# Side-chain chemistry at the interface of a minibinder with CutA

The site considered here on the divalent-cation tolerance protein CutA poses a problem of mixed chemistry. Nonpolar side chains lie among charged groups and exposed backbone, spread over helices and loops. A binder must cover the former without leaving the latter stripped of water and short of partners. Here a helical minibinder of 70 residues is mutated stepwise, with each variant built from, and compared with, the best design so far. All structures and effects come from computation, and none has been measured by experiment.

Target sequence: MTHQTKLIYVFWMCREKQEAKKIIRGLLDQRLIACASIFPEVESIYRWEGKIEESQEVKVILKTTLKHFGAAQSYIQKHCSYEVPEILQVDIAQGNPRYLSWVVQETSFSDHS

Starting binder sequence: SRRALRRLRRILQGMSDDELIAGHDIVRRAEIAAREAGDTRRARRLRAIGRVFDYVMDGPTEEDRRRENQ

Here is the predicted structure of the unmutated complex.
């Protein structure tokens, strides 16, 4: 296996925007992610207990690397209001190398943290 | 100490990628817990260990290269 760093998205559904922002700040402070994008209101449509349900949620896309997924998931799960939050790894097969380097730098263990 | 961290680097270089990811996750979680508890000395020690994992997994940073060239 290569030791090459693998860039990932983490797709995370959150109950509301202010909760998302608070958790994102914590993730950034811990250098678990480089960046987050917030989609403030999405409609989720799904089957639940035999019925089609609809709800409004907040979608968050986090940018980080594979080695940080476990800690990022643990932090989100500890601090979010959902009992079973949607937290999914989406592998990025390729990307702009300068962007990857920036992501690695922002999530590295550093003297400045 | 620098000697202990060099020994750690050698040990990590012999590990599989899965072992490195698992160990990095343990160190990351422990560092976060230490910071949240206000234990800054422990957090700094764990960050130093984490930098060794980063070196092995991601390769040297520009800061690492400067330190090696002293």
């Amino acid at each position: 296996m290569t030791h090459q760093t693998k860039l990932i998205y983490v797709f995370w559904m959150c109950r509301e925007k202010q909760e998302a922002k608070k958790i994102i700040r914590g993730l950034l402070d811990q250098r678990l992610i480089a960046c987050a994008s917030i989609f403030p209101e999405v409609e989720s449509i799904y089957r639940w207990e035999g019925k089609i349900e609809e709800s409004q949620e907040v979608k968050v896309i986090l940018k980080t690397t594979l080695k940080h997924f476990g800690a990022a998931q643990s932090y989100i799960q500890k601090h979010c209001s959902y009992e079973v939050p949607e937290i999914l790894q989406v592998d990025i097969a390729q990307g702009n190398p300068r962007y990857l380097s920036w992501v690695v730098q922002e999530t590295s263990f550093s003297d400045h943290s | 100490s620098r000697r202990a961290l060099r020994r750690l680097r050698r040990i990590l270089q012999g590990m599989s990628d899965d072992e490195l990811i698992a160990g990095h996750d343990i160190v990351r979680r422990a560092e976060i817990a230490a910071r949240e508890a206000g234990d800054t000395r422990r957090a700094r020690r764990l960050r130093a260990i984490g930098r060794v994992f980063d070196y092995v997994m991601d390769g040297p940073t520009e800061e690492d290269r400067r330190r090696e060239n002293q």

In the starting model, the binder's helix 2 runs across target residues Gln30, Leu32, Lys67, Ala71 and Phe109. Helix 3 also meets Lys67 and Phe109, while helix 4 approaches the target's Asp111. All mutations are in the binder.

## Helix 2 and the outlying helices

In this binder, p.His24Arg is predicted to reduce binding. His24, in helix 2, rests against the target's Lys67 and Phe109 and hydrogen-bonds to the Lys67 backbone. With arginine, no reliable binding arrangement emerges, so its contacts cannot be described. A long cation may be unwelcome beside a lysine, and histidine stays.

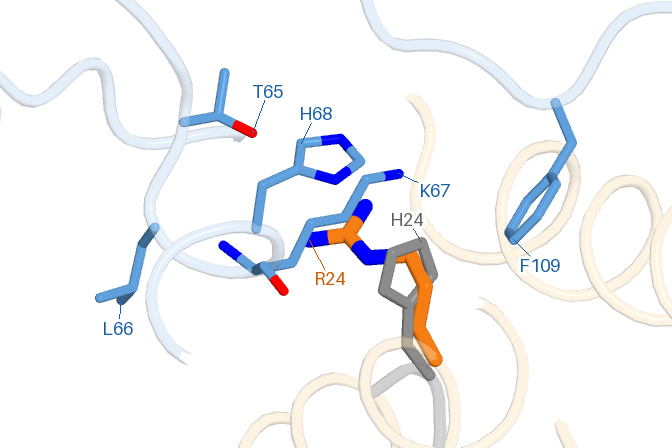
The p.His24Arg variant is overlaid on the earlier design's pose near target Lys67, His68 and Phe109, with the old side chain gray, the new one orange and target residues blue. The close-ups each come from a single predicted structure, whose polar contacts are dashed; the text counts only contacts that most of the models share.

The computed binding call for p.Arg65Tyr is a gain. Neither arginine nor tyrosine at this helix 4 position makes lasting contact with the target, so the contacts do not explain the result. Tyr65 is carried forward.

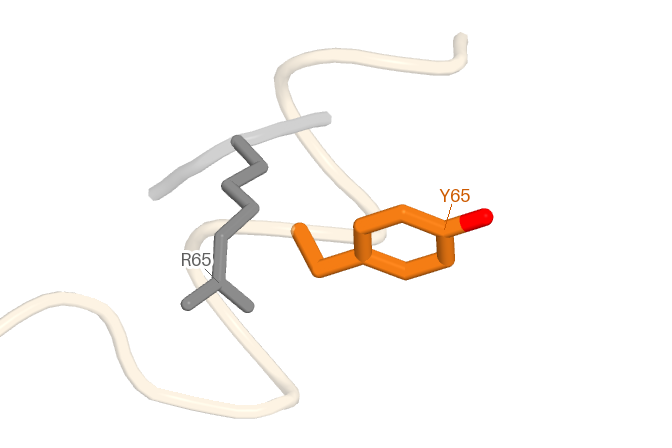
The p.Arg65Tyr mutation is shown with no target residue near enough to draw.

For p.Ile32Val, predicted binding is about flat. Valine, a carbon smaller, lies against the target's Gln30 from helix 2 just as isoleucine does. Elsewhere, the binder's Arg28 shifts its hydrogen bond from the Gln30 backbone to the side chain, and its Asp58 gains a backbone hydrogen bond to target Thr5. Binder Ile21 and Asp25 lose contact with target Leu66 and Ala71, respectively. These changes may offset one another, and Ile32 remains.

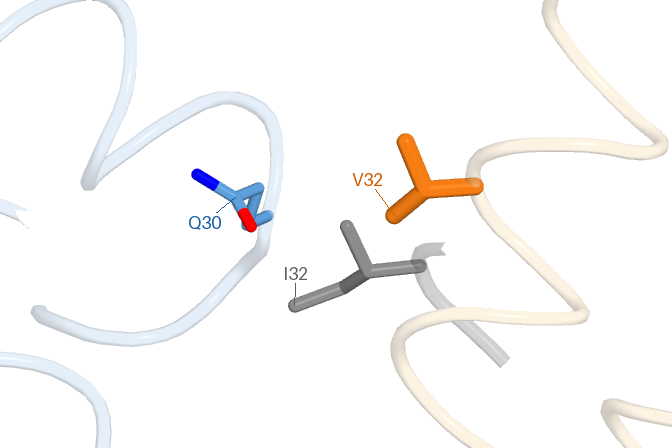
The p.Ile32Val mutation is shown beside target Gln30.

In models of the complex, the variant combining p.Met15Leu, p.Asp17Glu and p.His24Phe binds more favorably than the best design so far. Loop residue Leu15 makes no stable contact, where methionine only grazed the target's Met1. In helix 2, Glu17 packs against target Lys6 and forms a salt bridge with it, whereas the shorter aspartate had no steady partner. Phe24 keeps histidine's packing against target Lys67 and Phe109 and adds His68. The binder's Arg28 and Arg47 lose hydrogen bonds to the target backbone. Both the salt bridge and the broader packing could help, but this variant cannot separate them. All three mutations are kept.

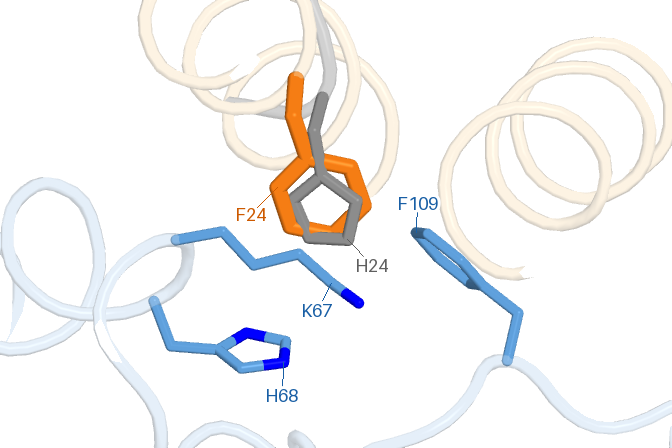
The p.His24Phe mutation is shown among target Lys67, His68 and Phe109.

The p.Gln13Glu variant is predicted to be neither appreciably stronger nor weaker as a binder. Both residues only brush the target's Met1 from helix 1, so the added charge has little to engage. The binder's Ile21 loses its packing against target Lys67 without evident cost. Gln13 is retained.

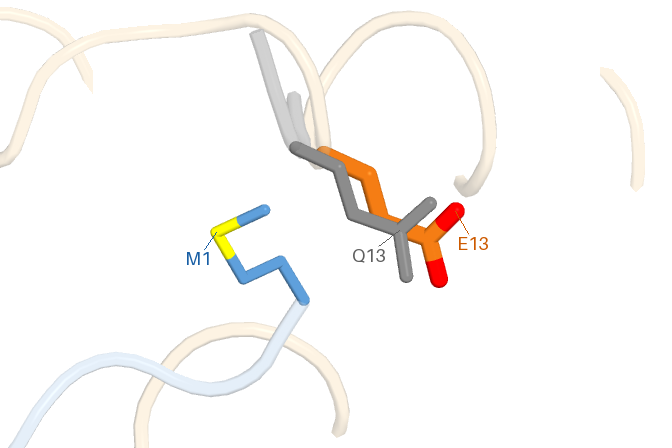
The p.Gln13Glu mutation is shown near target Met1.

## The surface around the target's Phe109

The p.Phe24Met mutation lowers predicted binding. Methionine still touches the target's Lys67 but gives up His68 and Phe109, suggesting that a flexible chain covers this patch less well than a flat ring. New contacts from binder Asp25 to target Gly70, and from binder Arg28 to target His68, do not make up the difference. Phe24 stays.

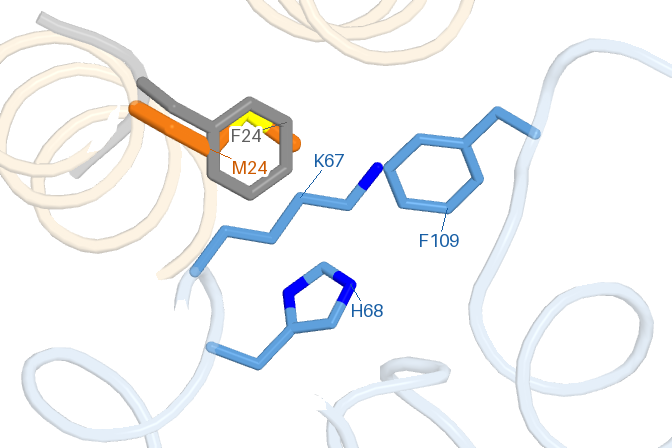
The p.Phe24Met mutation is shown with target Lys67, His68 and Phe109.

For p.Arg28Lys, the computed call is a gain in binding. In the middle of helix 2, lysine does what arginine did, hydrogen-bonding to the backbone of the target's Gln30 and packing against its Leu32 and Phe109. These unchanged contacts do not account for the gain, although the compact amine may fit more easily than a broad guanidinium group. Lys28 is adopted.

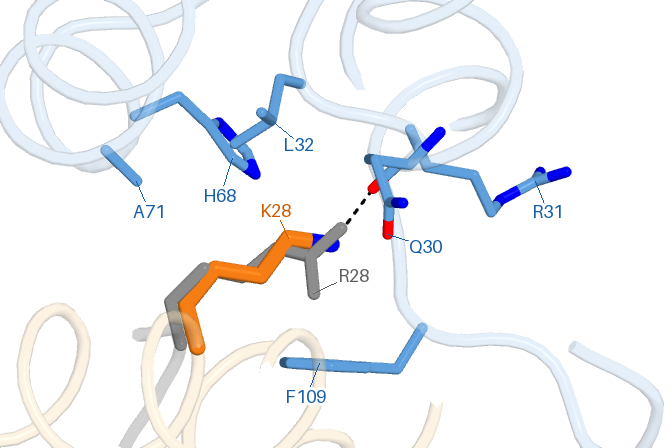
The p.Arg28Lys mutation is shown with target Gln30, Leu32, Phe109 and their neighbors.

With p.Glu31Asp, predicted binding is essentially level. Either acid in this helix 2 position lies against the target's Phe109, so the contact appears to tolerate a shorter side chain. The design keeps Glu31.

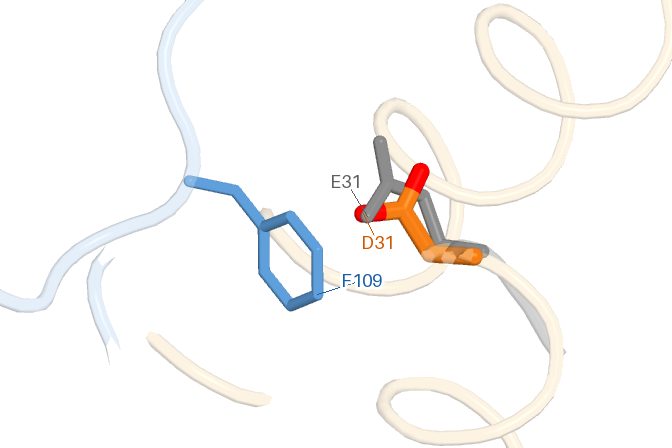
The p.Glu31Asp mutation is shown against target Phe109.

In the modelled complex, the p.Lys28Met variant binds less favorably than the best design so far. Methionine preserves packing with the target's Leu32 and Phe109 and adds Ala71, but it cannot donate lysine's hydrogen bond to the Gln30 backbone. The inference is that this polar anchor is worth more than the extra nonpolar contact. Lys28 stays.

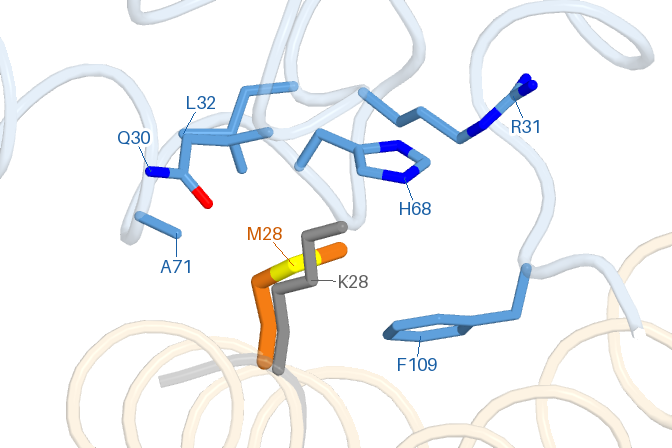
The p.Lys28Met mutation is shown with target Gln30, Leu32, Ala71 and Phe109.

The p.Phe24Trp variant is predicted to be the weaker binder. Tryptophan reaches the same target residues as phenylalanine, namely Lys67, His68 and Phe109, but contacts farther along helix 2 disappear. Binder Asp25 and Arg29 release target Ala71, and binder Ile32 leaves target Leu32. The larger ring may prevent the helix from seating closely, and Phe24 is retained.

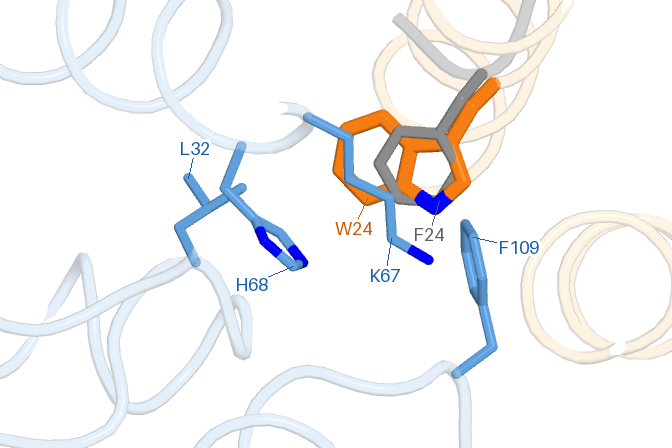
The p.Phe24Trp mutation is shown with target Leu32, Lys67, His68 and Phe109.

## Charged contacts at the rim

In this binder, p.Glu36Ser does not noticeably alter predicted binding. Glu36, near the end of helix 2, forms a salt bridge with the target's Lys78, whereas serine finds no regular partner. The binder's Arg35 also loses its hydrogen bond to target Gln30. Such pairings may add little where water competes for the same groups. Glu36 remains.

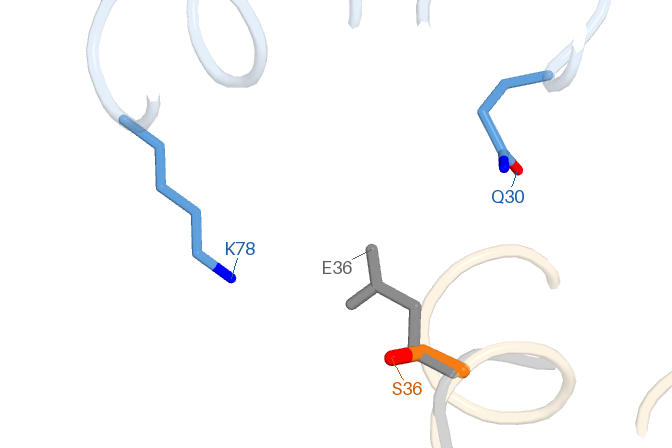
The p.Glu36Ser mutation is shown near target Gln30 and Lys78.

The computed call for p.Arg67Asn is little or no change in binding. The binder's Arg67 forms a salt bridge from helix 4 to the target's Asp111, and the short, neutral asparagine puts nothing in its place. This ion pair seems dispensable, perhaps because the binder's Arg51 also serves Asp111. The mutation is not carried forward.

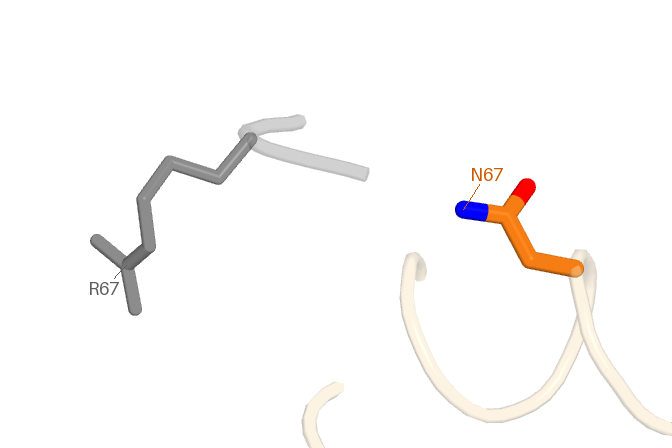
The p.Arg67Asn mutation is shown with the old binder overlaid on the new pose and no target residue within drawing range.

## The length of helix 2

For p.Leu15Met, p.Phe24Thr and p.Arg35Leu together, predicted binding is down. Position 15 has no consistent target contact with either residue. Thr24 touches the target's Lys67 and Phe109 but misses His68, and Leu35 only skims target Gln30, to which arginine hydrogen-bonded. Packing shifts elsewhere, with binder Val27 and Asp54 meeting target Phe109 and binder Ile32 leaving target Leu32. Losing the ring is a plausible cause, but no mutation is isolated, and none is kept.

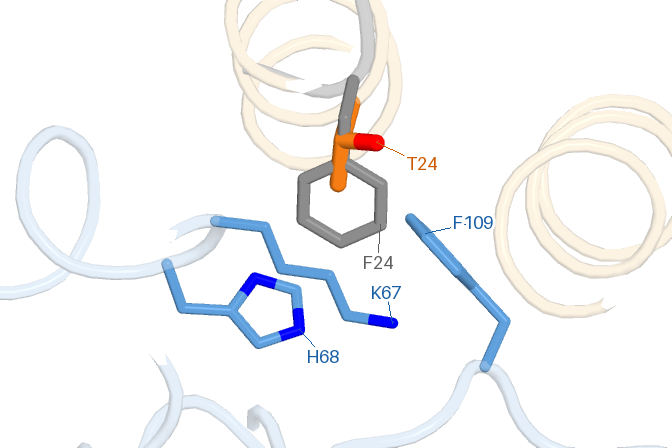
The p.Phe24Thr mutation is shown with target Lys67, His68 and Phe109.

Modelled with the target, the p.Phe24Leu variant binds less favorably than the best design so far. Leucine holds the target's Lys67 and Phe109 but loses His68, while the binder's Val27 replaces its Glu31 against Phe109. Hydrophobicity alone appears insufficient here without the reach and flat shape of phenylalanine, which stays.

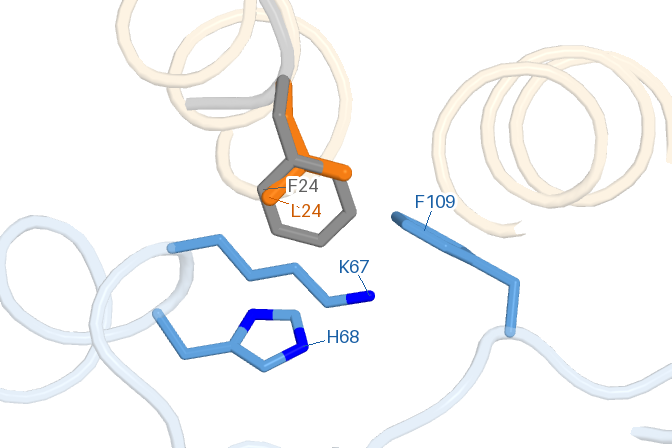
The p.Phe24Leu mutation is shown with target Lys67, His68 and Phe109.

The p.Glu17Leu variant is expected to bind the target more weakly. At the start of helix 2, it exchanges the salt bridge to target Lys6 for a glancing contact with target His3. This suggests that the ion pair contributes, and that it may have been part of the earlier three-mutation gain. Glu17 is retained.

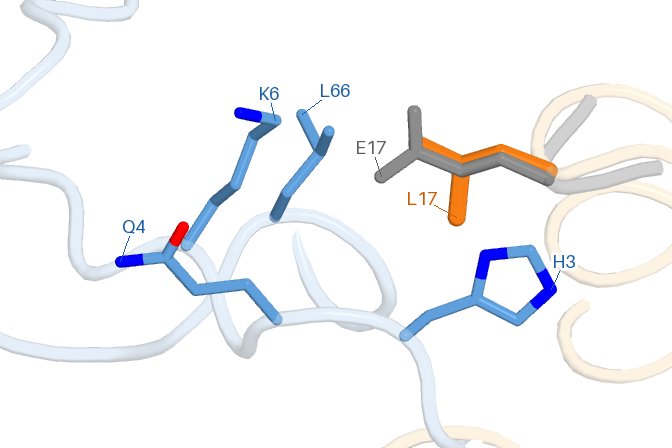
The p.Glu17Leu mutation is shown near target His3, Gln4, Lys6 and Leu66.

Together, p.Phe24Ile, p.Lys28Val and p.Glu62Asp reduce predicted binding sharply. Ile24 keeps the target's Lys67 and Phe109 but loses His68. Val28 touches target Ala71 and Phe109 but forfeits both Leu32 and the hydrogen bond to the Gln30 backbone. In helix 4, Asp62 loses a marginal contact with target Gln105. Among other rearrangements, the binder's Arg47 comes close to the like-charged target Arg31. Weakening two neighboring anchors with short, β-branched residues, which also suit helices poorly, could explain the large loss, though the individual shares are unknown. All three are discarded.

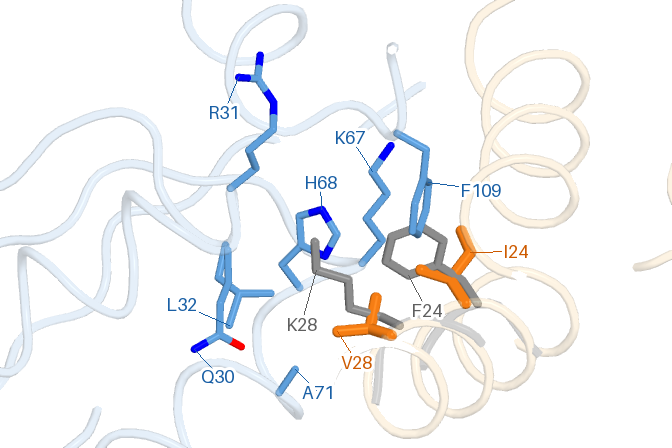
The p.Lys28Val and p.Phe24Ile mutations are shown with target Gln30, Leu32, Lys67, His68, Ala71 and Phe109.

The computed call for p.Ile32Val, now made on the design carrying Leu15, Glu17, Phe24 and Lys28, is a gain in binding. Valine keeps the target's Gln30 and trades its Leu32 for Tyr75. Binder Lys28 gains packing against target Ala71 and binder Arg35 against Gln30, while binder Arg29 loses a hydrogen bond to the target's Gly70 backbone. The smaller residue may let the helix settle differently. Since the same mutation was neutral earlier, its value seems to depend on the surrounding residues. Val32 is kept.

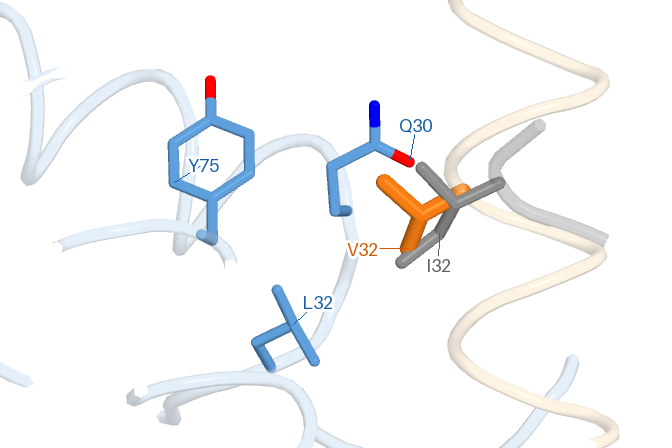
The p.Ile32Val mutation is shown with target Gln30, Leu32 and Tyr75.

## The interface as a whole

The best design overall carries p.Met15Leu, p.Asp17Glu, p.His24Phe, p.Arg28Lys, p.Ile32Val and p.Arg65Tyr. It is predicted to bind far better than the starting design, and its interface is modelled with confidence.

Final binder sequence: SRRALRRLRRILQGLSEDELIAGFDIVKRAEVAAREAGDTRRARRLRAIGRVFDYVMDGPTEEDYRRENQ

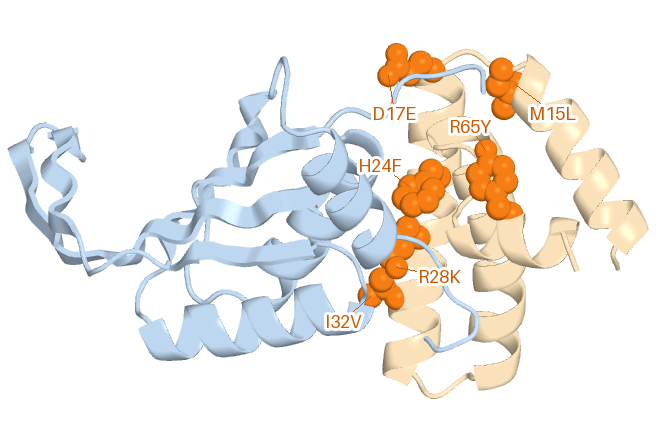
The whole final complex is shown with the target pale blue, the binder pale orange and the side chains that differ from the start as orange spheres.

The predictions favor a binder anchored through helix 2. Position 24 does best with phenylalanine, spanning the target's Lys67, His68 and Phe109. Position 28 favors lysine, whose carbon chain covers target Leu32 and Phe109 while its amine can reach the Gln30 backbone. Position 17 favors glutamate facing target Lys6, and with these residues in place, position 32 prefers valine against target Gln30 and Tyr75. Tyrosine at binder position 65 is also favored, for reasons the contacts do not reveal.

Helix 3 supports this core, with Arg47 and Arg51 against the target's Phe109 and Asp54 and Asp58 paired with its Lys67, although these positions were not varied. The substitutions tried at binder positions 13, 31, 36 and 67 make little predicted difference, even where a salt bridge is lost. What the predictions advise against is a cation, a larger ring or an aliphatic side chain at position 24, and nonpolar replacements that remove the polar contacts made by positions 17 and 28.